# Shaping a nanobody against a tetracycline repressor-like domain

The starting design is a nanobody set against helices and loops of a bacterial tetracycline repressor-like C-terminal domain-containing protein.

Target sequence: MIDHFSEVIGERFTGYLRDGRITPLERLNKLLGYYESAFKKSSATLGCPIGNLSLELADANEKLRKRLQAAVEGLIAQIEECLEEAKNIGQLPPGLNTADTARLIFHGLQGAIMHMKVAKNIEPLRVFRRYSNAYLMENQKINA

Starting nanobody: EVQLVESGGGLVQAGGSLRLSCVASGIDVSLLQIAWYRQPPGNERDWVATIFRERTGYADSVKGRFTVSRDNAKNTLYLQMNSLEPEDTATYYCWDFLFDIWGQGTLVTVSS

Numbering runs sequentially along each chain, without an antibody scheme. Structures and outcomes alike are computed predictions, not laboratory measurements.

The nanobody's framework meets the target's Arg21, Ile22 and Thr23. CDR1 and CDR2 reach the target's Ile89 to Gln91 and Met137, while CDR3 lies against its helical residues Leu25, Glu26, Asn29 and Asn133. Each mutant is compared with the working design, the best so far.

## 1. Positions 32 and 97

What happens if we change leucine 32 to arginine and phenylalanine 97 to asparagine? Leu32, in CDR1, grazes the target's Met137. Phe97, in CDR3, packs against the target's Leu25, Asn29, Asn133, Leu136 and Met137.

Prediction: The pair is damaging and is dropped. No reliable pose emerges. Both edits make hydrophobic positions polar, so either could be responsible.

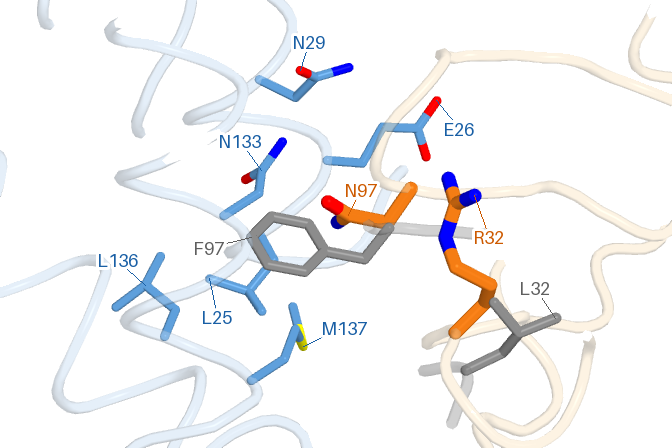
Leucine 32 to arginine and phenylalanine 97 to asparagine near the target's Leu25 and Met137, with old side chains gray, new ones orange and target residues blue. Throughout, dashed lines are the polar contacts of just the one model drawn; the text goes by what most predictions agree on, which may be fewer bonds.

## 2. Positions 50 and 53

How does CDR2 take threonine 50 to isoleucine with arginine 53 to lysine? Thr50 hydrogen-bonds to the target's Ile89 backbone and touches Gln91. Arg53 rests against the target's like-charged Lys141.

Prediction: Affinity rises, and both edits enter the working design. Ile50 packs on the target's Gly90 and Gln91, while Lys53 leaves Lys141 and brushes Met137 and Asn139. Better packing or less repulsion could explain it.

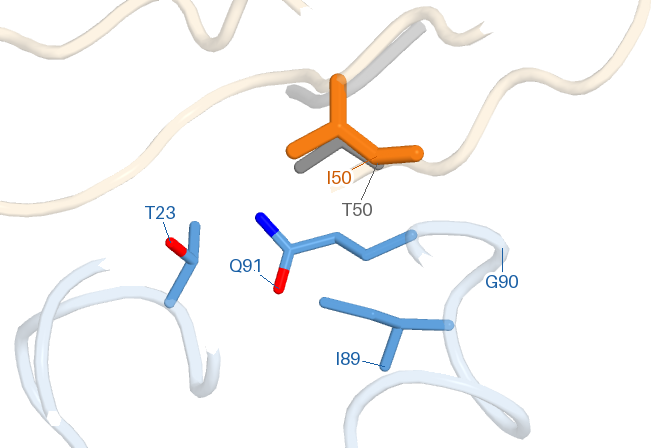
Threonine 50 to isoleucine beside the target's Ile89, Gly90 and Gln91.

## 3. Position 55

What about arginine 55 to lysine? This CDR2 arginine hydrogen-bonds to the target's Gly90 backbone and packs on Pro93.

Prediction: The mutant binds far more weakly, so Arg55 stays. Its placement is uncertain. The charge is unchanged, which suggests that arginine's flat, hydrogen-bonding guanidinium group matters here.

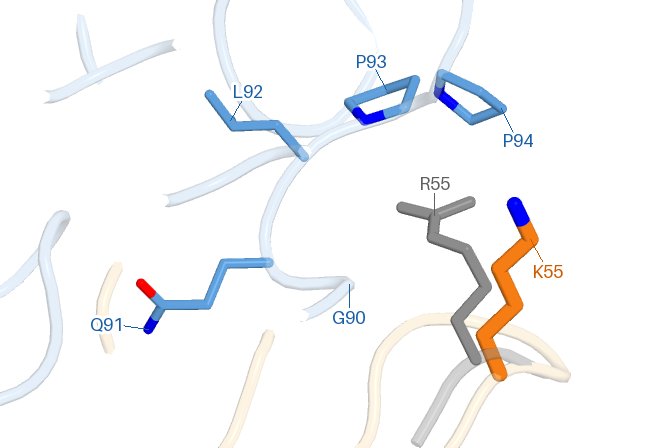
Arginine 55 to lysine at the target's Gly90 to Pro94 loop.

## 4. Positions 52 and 97

How do phenylalanine 52 to tyrosine and phenylalanine 97 to histidine fare? Both original rings touch the target's Met137, and Phe97 also covers Leu25 and Leu136.

Prediction: The effect is negative, and neither edit is kept. There is no dependable pose. More polar rings may suit this greasy patch poorly, though the edits cannot be separated.

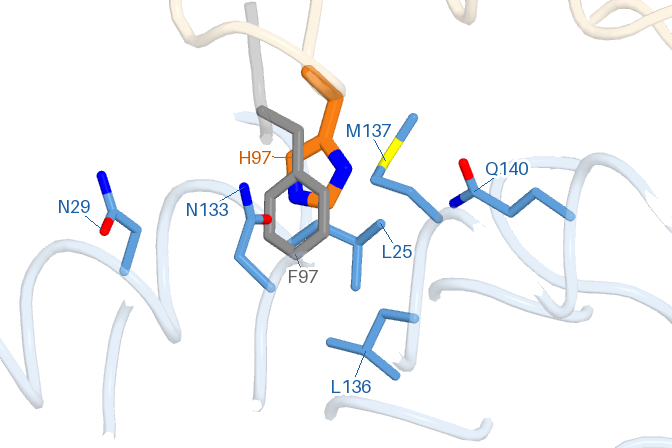
Phenylalanine 97 to histidine near the target's Leu25, Leu136 and Met137.

## 5. Position 53

What follows from lysine 53 to leucine? Lys53 makes only glancing contact with the target's Met137 and Asn139.

Prediction: The edit weakens binding, and Lys53 remains. The complex is not confidently placed, and such light contacts explain little. This edge may prefer a flexible, charged side chain.

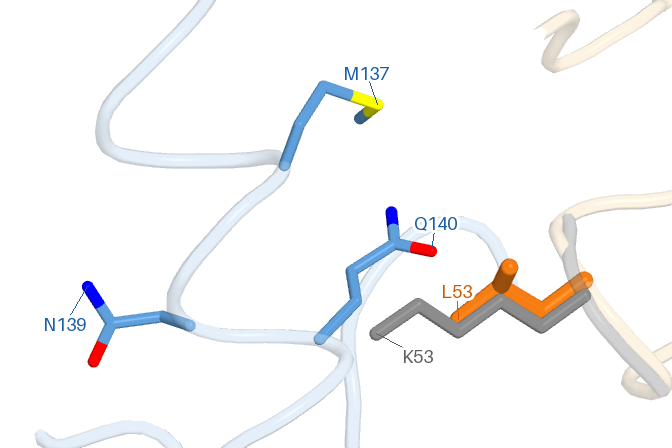
Lysine 53 to leucine near the target's Met137, Asn139 and Gln140.

## 6. Position 97

What does phenylalanine 97 to serine do alone? The ring spans the target's Leu25, Leu136 and Met137, while its backbone hydrogen-bonds to Asn29 and Asn133.

Prediction: Affinity falls sharply, so Phe97 stays. No convincing pose is found. Serine probably leaves the hydrophobic patch uncovered.

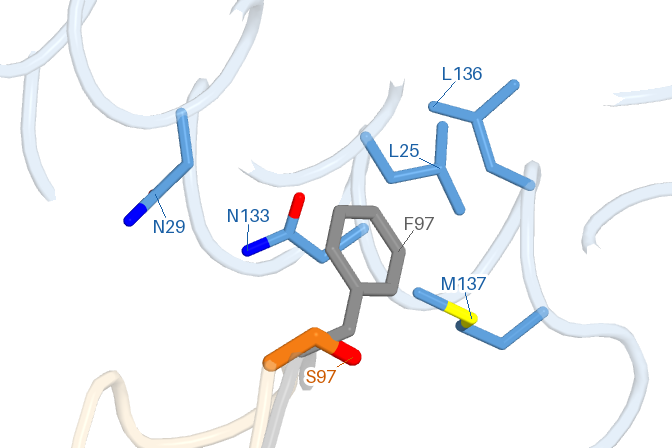
Phenylalanine 97 to serine among the target's Leu25, Asn29, Asn133, Leu136 and Met137.

## 7. Position 33

Where does glutamine 33 to asparagine take us? Gln33, in CDR1, hydrogen-bonds to the backbone and side chain of the target's Gln91 and touches Met137.

Prediction: The mutant binds more tightly and becomes the working design. Asn33 retains only the Met137 contact. Binder Arg55 gains packing on the target's Gly90, but CDR3 loses backbone hydrogen bonds to the target's Asn29 and Asn133. These contacts do not readily explain the gain.

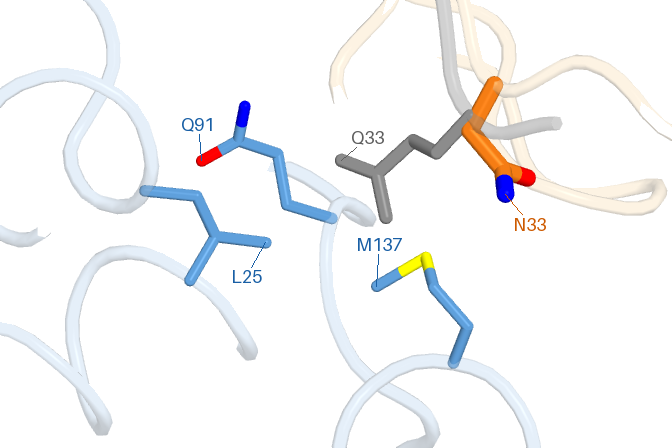
Glutamine 33 to asparagine near the target's Leu25, Gln91 and Met137.

## 8. Position 95

What comes of tryptophan 95 to tyrosine? This CDR3 residue packs against the target's Glu26.

Prediction: The edit is highly advantageous and is carried forward. Tyr95 still packs on Glu26, now joined by binder Phe97. Binder Arg55 gains a salt bridge to the target's Glu138, though binder Tyr37 loses a hydrogen bond to the target's Thr23. The smaller ring may let the surfaces settle together.

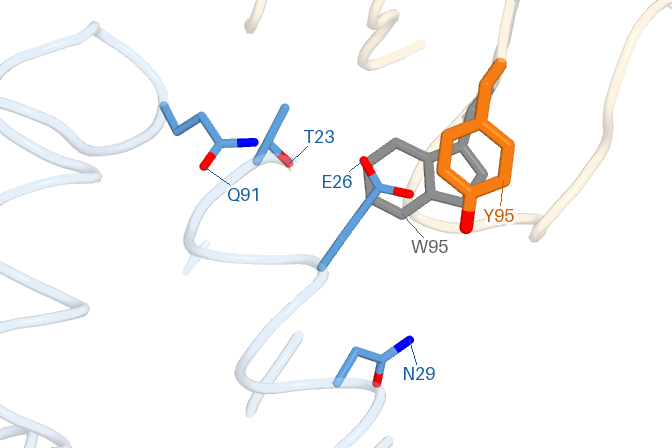
Tryptophan 95 to tyrosine near the target's Thr23, Glu26 and Asn29.

## 9. Position 57

What if we try glycine 57 to leucine? Gly57, in CDR2, just brushes the target's Ile89.

Prediction: Binding weakens greatly, and glycine is retained. The mutant has no trustworthy pose. Leucine may crowd the target, or CDR2 may need glycine's backbone freedom.

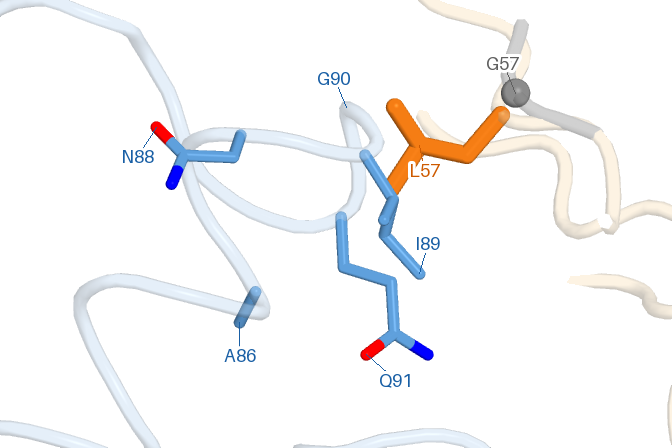
Glycine 57 to leucine, laid onto the earlier design's pose, near the target's Asn88, Ile89 and Gly90.

## 10. Position 50

How does isoleucine 50 to threonine play out now? Ile50 packs along the target's Ile89, Gly90 and Gln91.

Prediction: The effect is strongly negative, so Ile50 stays. Thr50 restores the hydrogen bond to Ile89's backbone but packs only on Gln91. Despite gains elsewhere, including a salt bridge from binder Lys53 to the target's Glu138, binder Phe52 and Arg55 lose contacts with Gln91. Hydrophobic filling seems worth more here than the hydrogen bond.

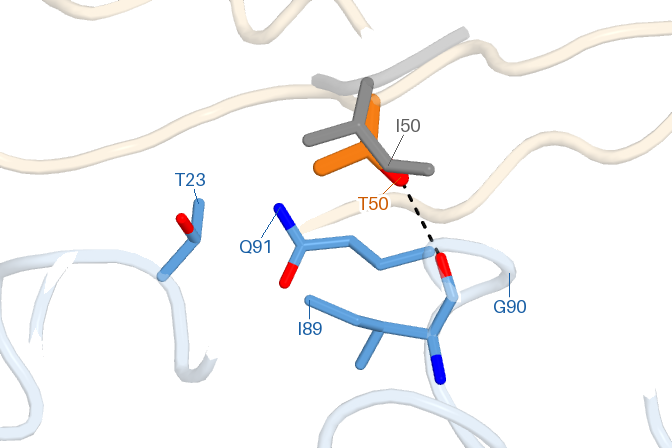
Isoleucine 50 to threonine against the target's Ile89, Gly90 and Gln91.

## 11. Positions 95 and 98

How does CDR3 respond to tyrosine 95 to histidine with leucine 98 to isoleucine? Tyr95 packs on the target's Glu26, and Leu98 on its Asn133 and Met137.

Prediction: Together they strengthen binding, and both join the working design. His95 hydrogen-bonds to Glu26, while Ile98 keeps leucine's partners. Binder Tyr37 and Phe97 lose a little packing. Histidine plausibly suits the carboxylate, but neither edit can claim the credit alone.

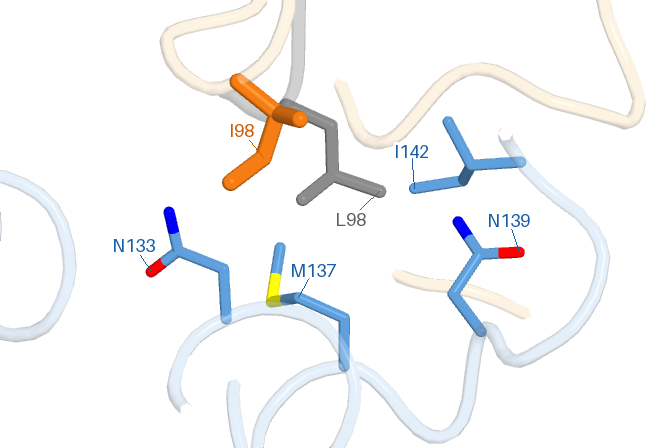
Leucine 98 to isoleucine beside the target's Asn133 and Met137.

## 12. Positions 31 and 55

What do leucine 31 to methionine and arginine 55 to serine bring? Leu31, in CDR1, has no steady target contact. Arg55 hydrogen-bonds to the target's Gly90 and Gln91 backbones, packs on Gly90, Leu92 and Pro93, and pairs with Glu138.

Prediction: Affinity falls steeply, and the mutant is set aside. Met31 also makes no lasting contact, and Ser55 touches only Gly90. Binder Tyr37 and His95 lose hydrogen bonds to the target's Glu26. Losing arginine's network is the likelier cause, though it is not isolated.

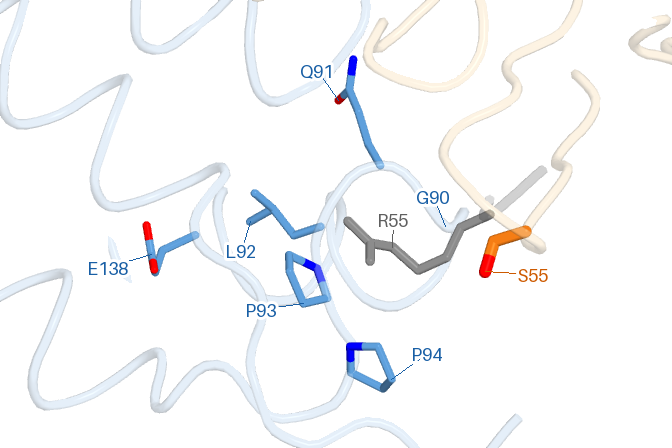
Arginine 55 to serine near the target's Gly90 to Pro94 loop and Glu138.

## 13. Positions 33 and 97

What should we expect from asparagine 33 to valine with phenylalanine 97 to glutamine? Asn33 skims the target's Met137 and Asn139, while Phe97 packs on its Leu25, Glu26, Asn29 and Met137.

Prediction: The pair is severely damaging, and the working design stands. No clear pose forms. Losing the ring could suffice, as with serine, so valine's own effect is unknown.

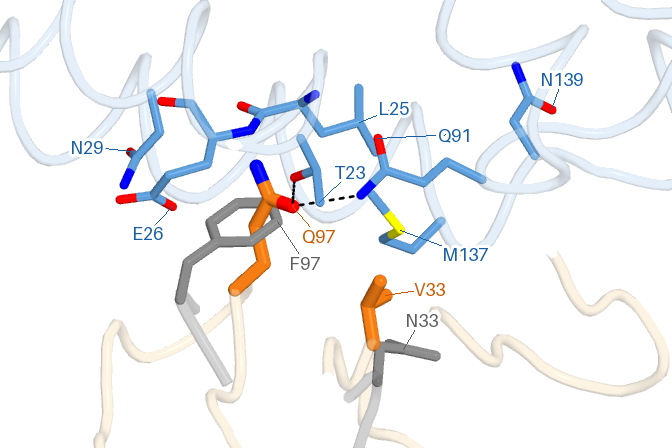
Asparagine 33 to valine and phenylalanine 97 to glutamine near the target's Leu25, Gln91 and Met137.

## 14. Position 52

How about phenylalanine 52 to methionine? This CDR2 ring lies against the target's Gln91 and Met137.

Prediction: The mutant binds much more weakly, so Phe52 remains. Met52 touches the same residues, and binder His95 adds packing on the target's Glu26, so the contacts leave the loss unexplained. A rigid ring may fit better than a flexible chain.

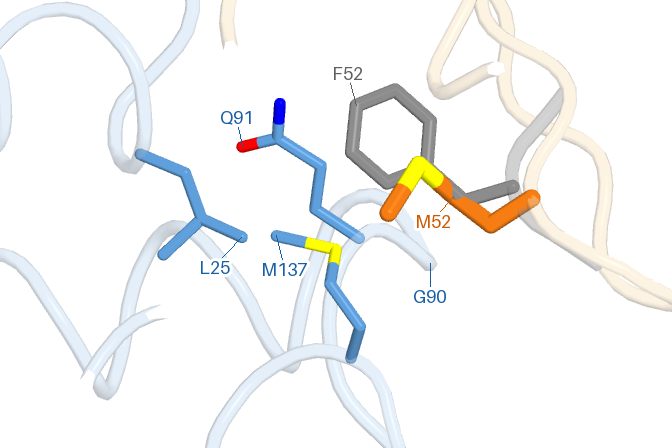
Phenylalanine 52 to methionine near the target's Gln91 and Met137.

## 15. Positions 55 and 97

What results from arginine 55 to glycine with phenylalanine 97 to serine? Arg55 links the target's Gly90 loop to Glu138, and Phe97 covers its Leu25 and Met137.

Prediction: The effect is heavily negative, and both edits are discarded. No credible pose appears, probably because both anchors are gone.

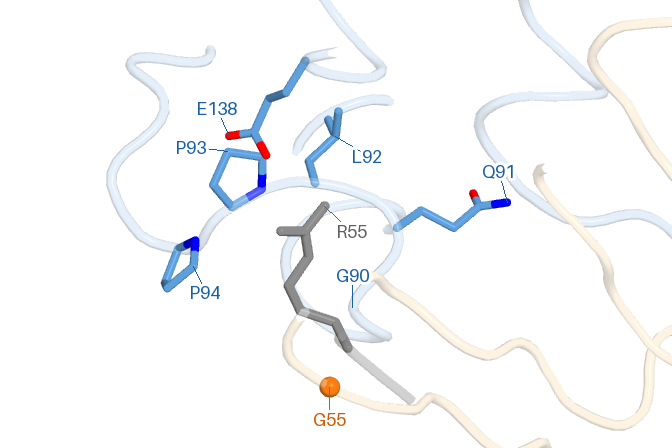
Arginine 55 to glycine, laid onto the earlier design's pose, near the target's Gly90, Pro93 and Glu138.

## What this target wants

The best design is mutant 11, carrying Asn33, Ile50, Lys53, His95 and Ile98. It is predicted to bind far more tightly than the start, with a confidently modelled interface.

Final nanobody: EVQLVESGGGLVQAGGSLRLSCVASGIDVSLLNIAWYRQPPGNERDWVAIIFKERTGYADSVKGRFTVSRDNAKNTLYLQMNSLEPEDTATYYCHDFIFDIWGQGTLVTVSS

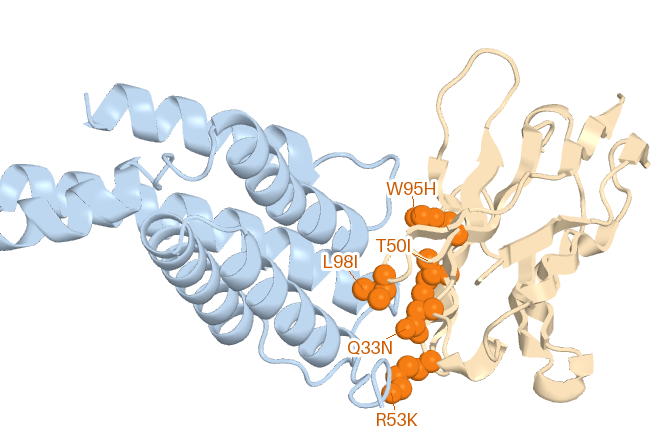
The final complex, with the target pale blue, the binder pale orange and side chains that differ from the start as orange spheres.

The predictions favor phenylalanine at binder positions 97 and 52, around the target's Met137. Along the target's Gly90 loop, they favor hydrophobic isoleucine at binder position 50 and arginine at 55, which bonds to the backbone and reaches Glu138. Facing the target's Glu26, binder position 95 does better with a ring smaller than tryptophan: tyrosine, or histidine when paired with Ile98. At the binder's edges, asparagine is favored at 33 and lysine over leucine at 53.

The binder's Tyr37, Glu44 and Trp47 hold the target's Arg21 to Thr23, though no edit tests them. The predictions argue against polar replacements for binder Phe97, a flexible chain at 52, threonine at 50, bulk at 57, and any tested substitute for Arg55, even lysine.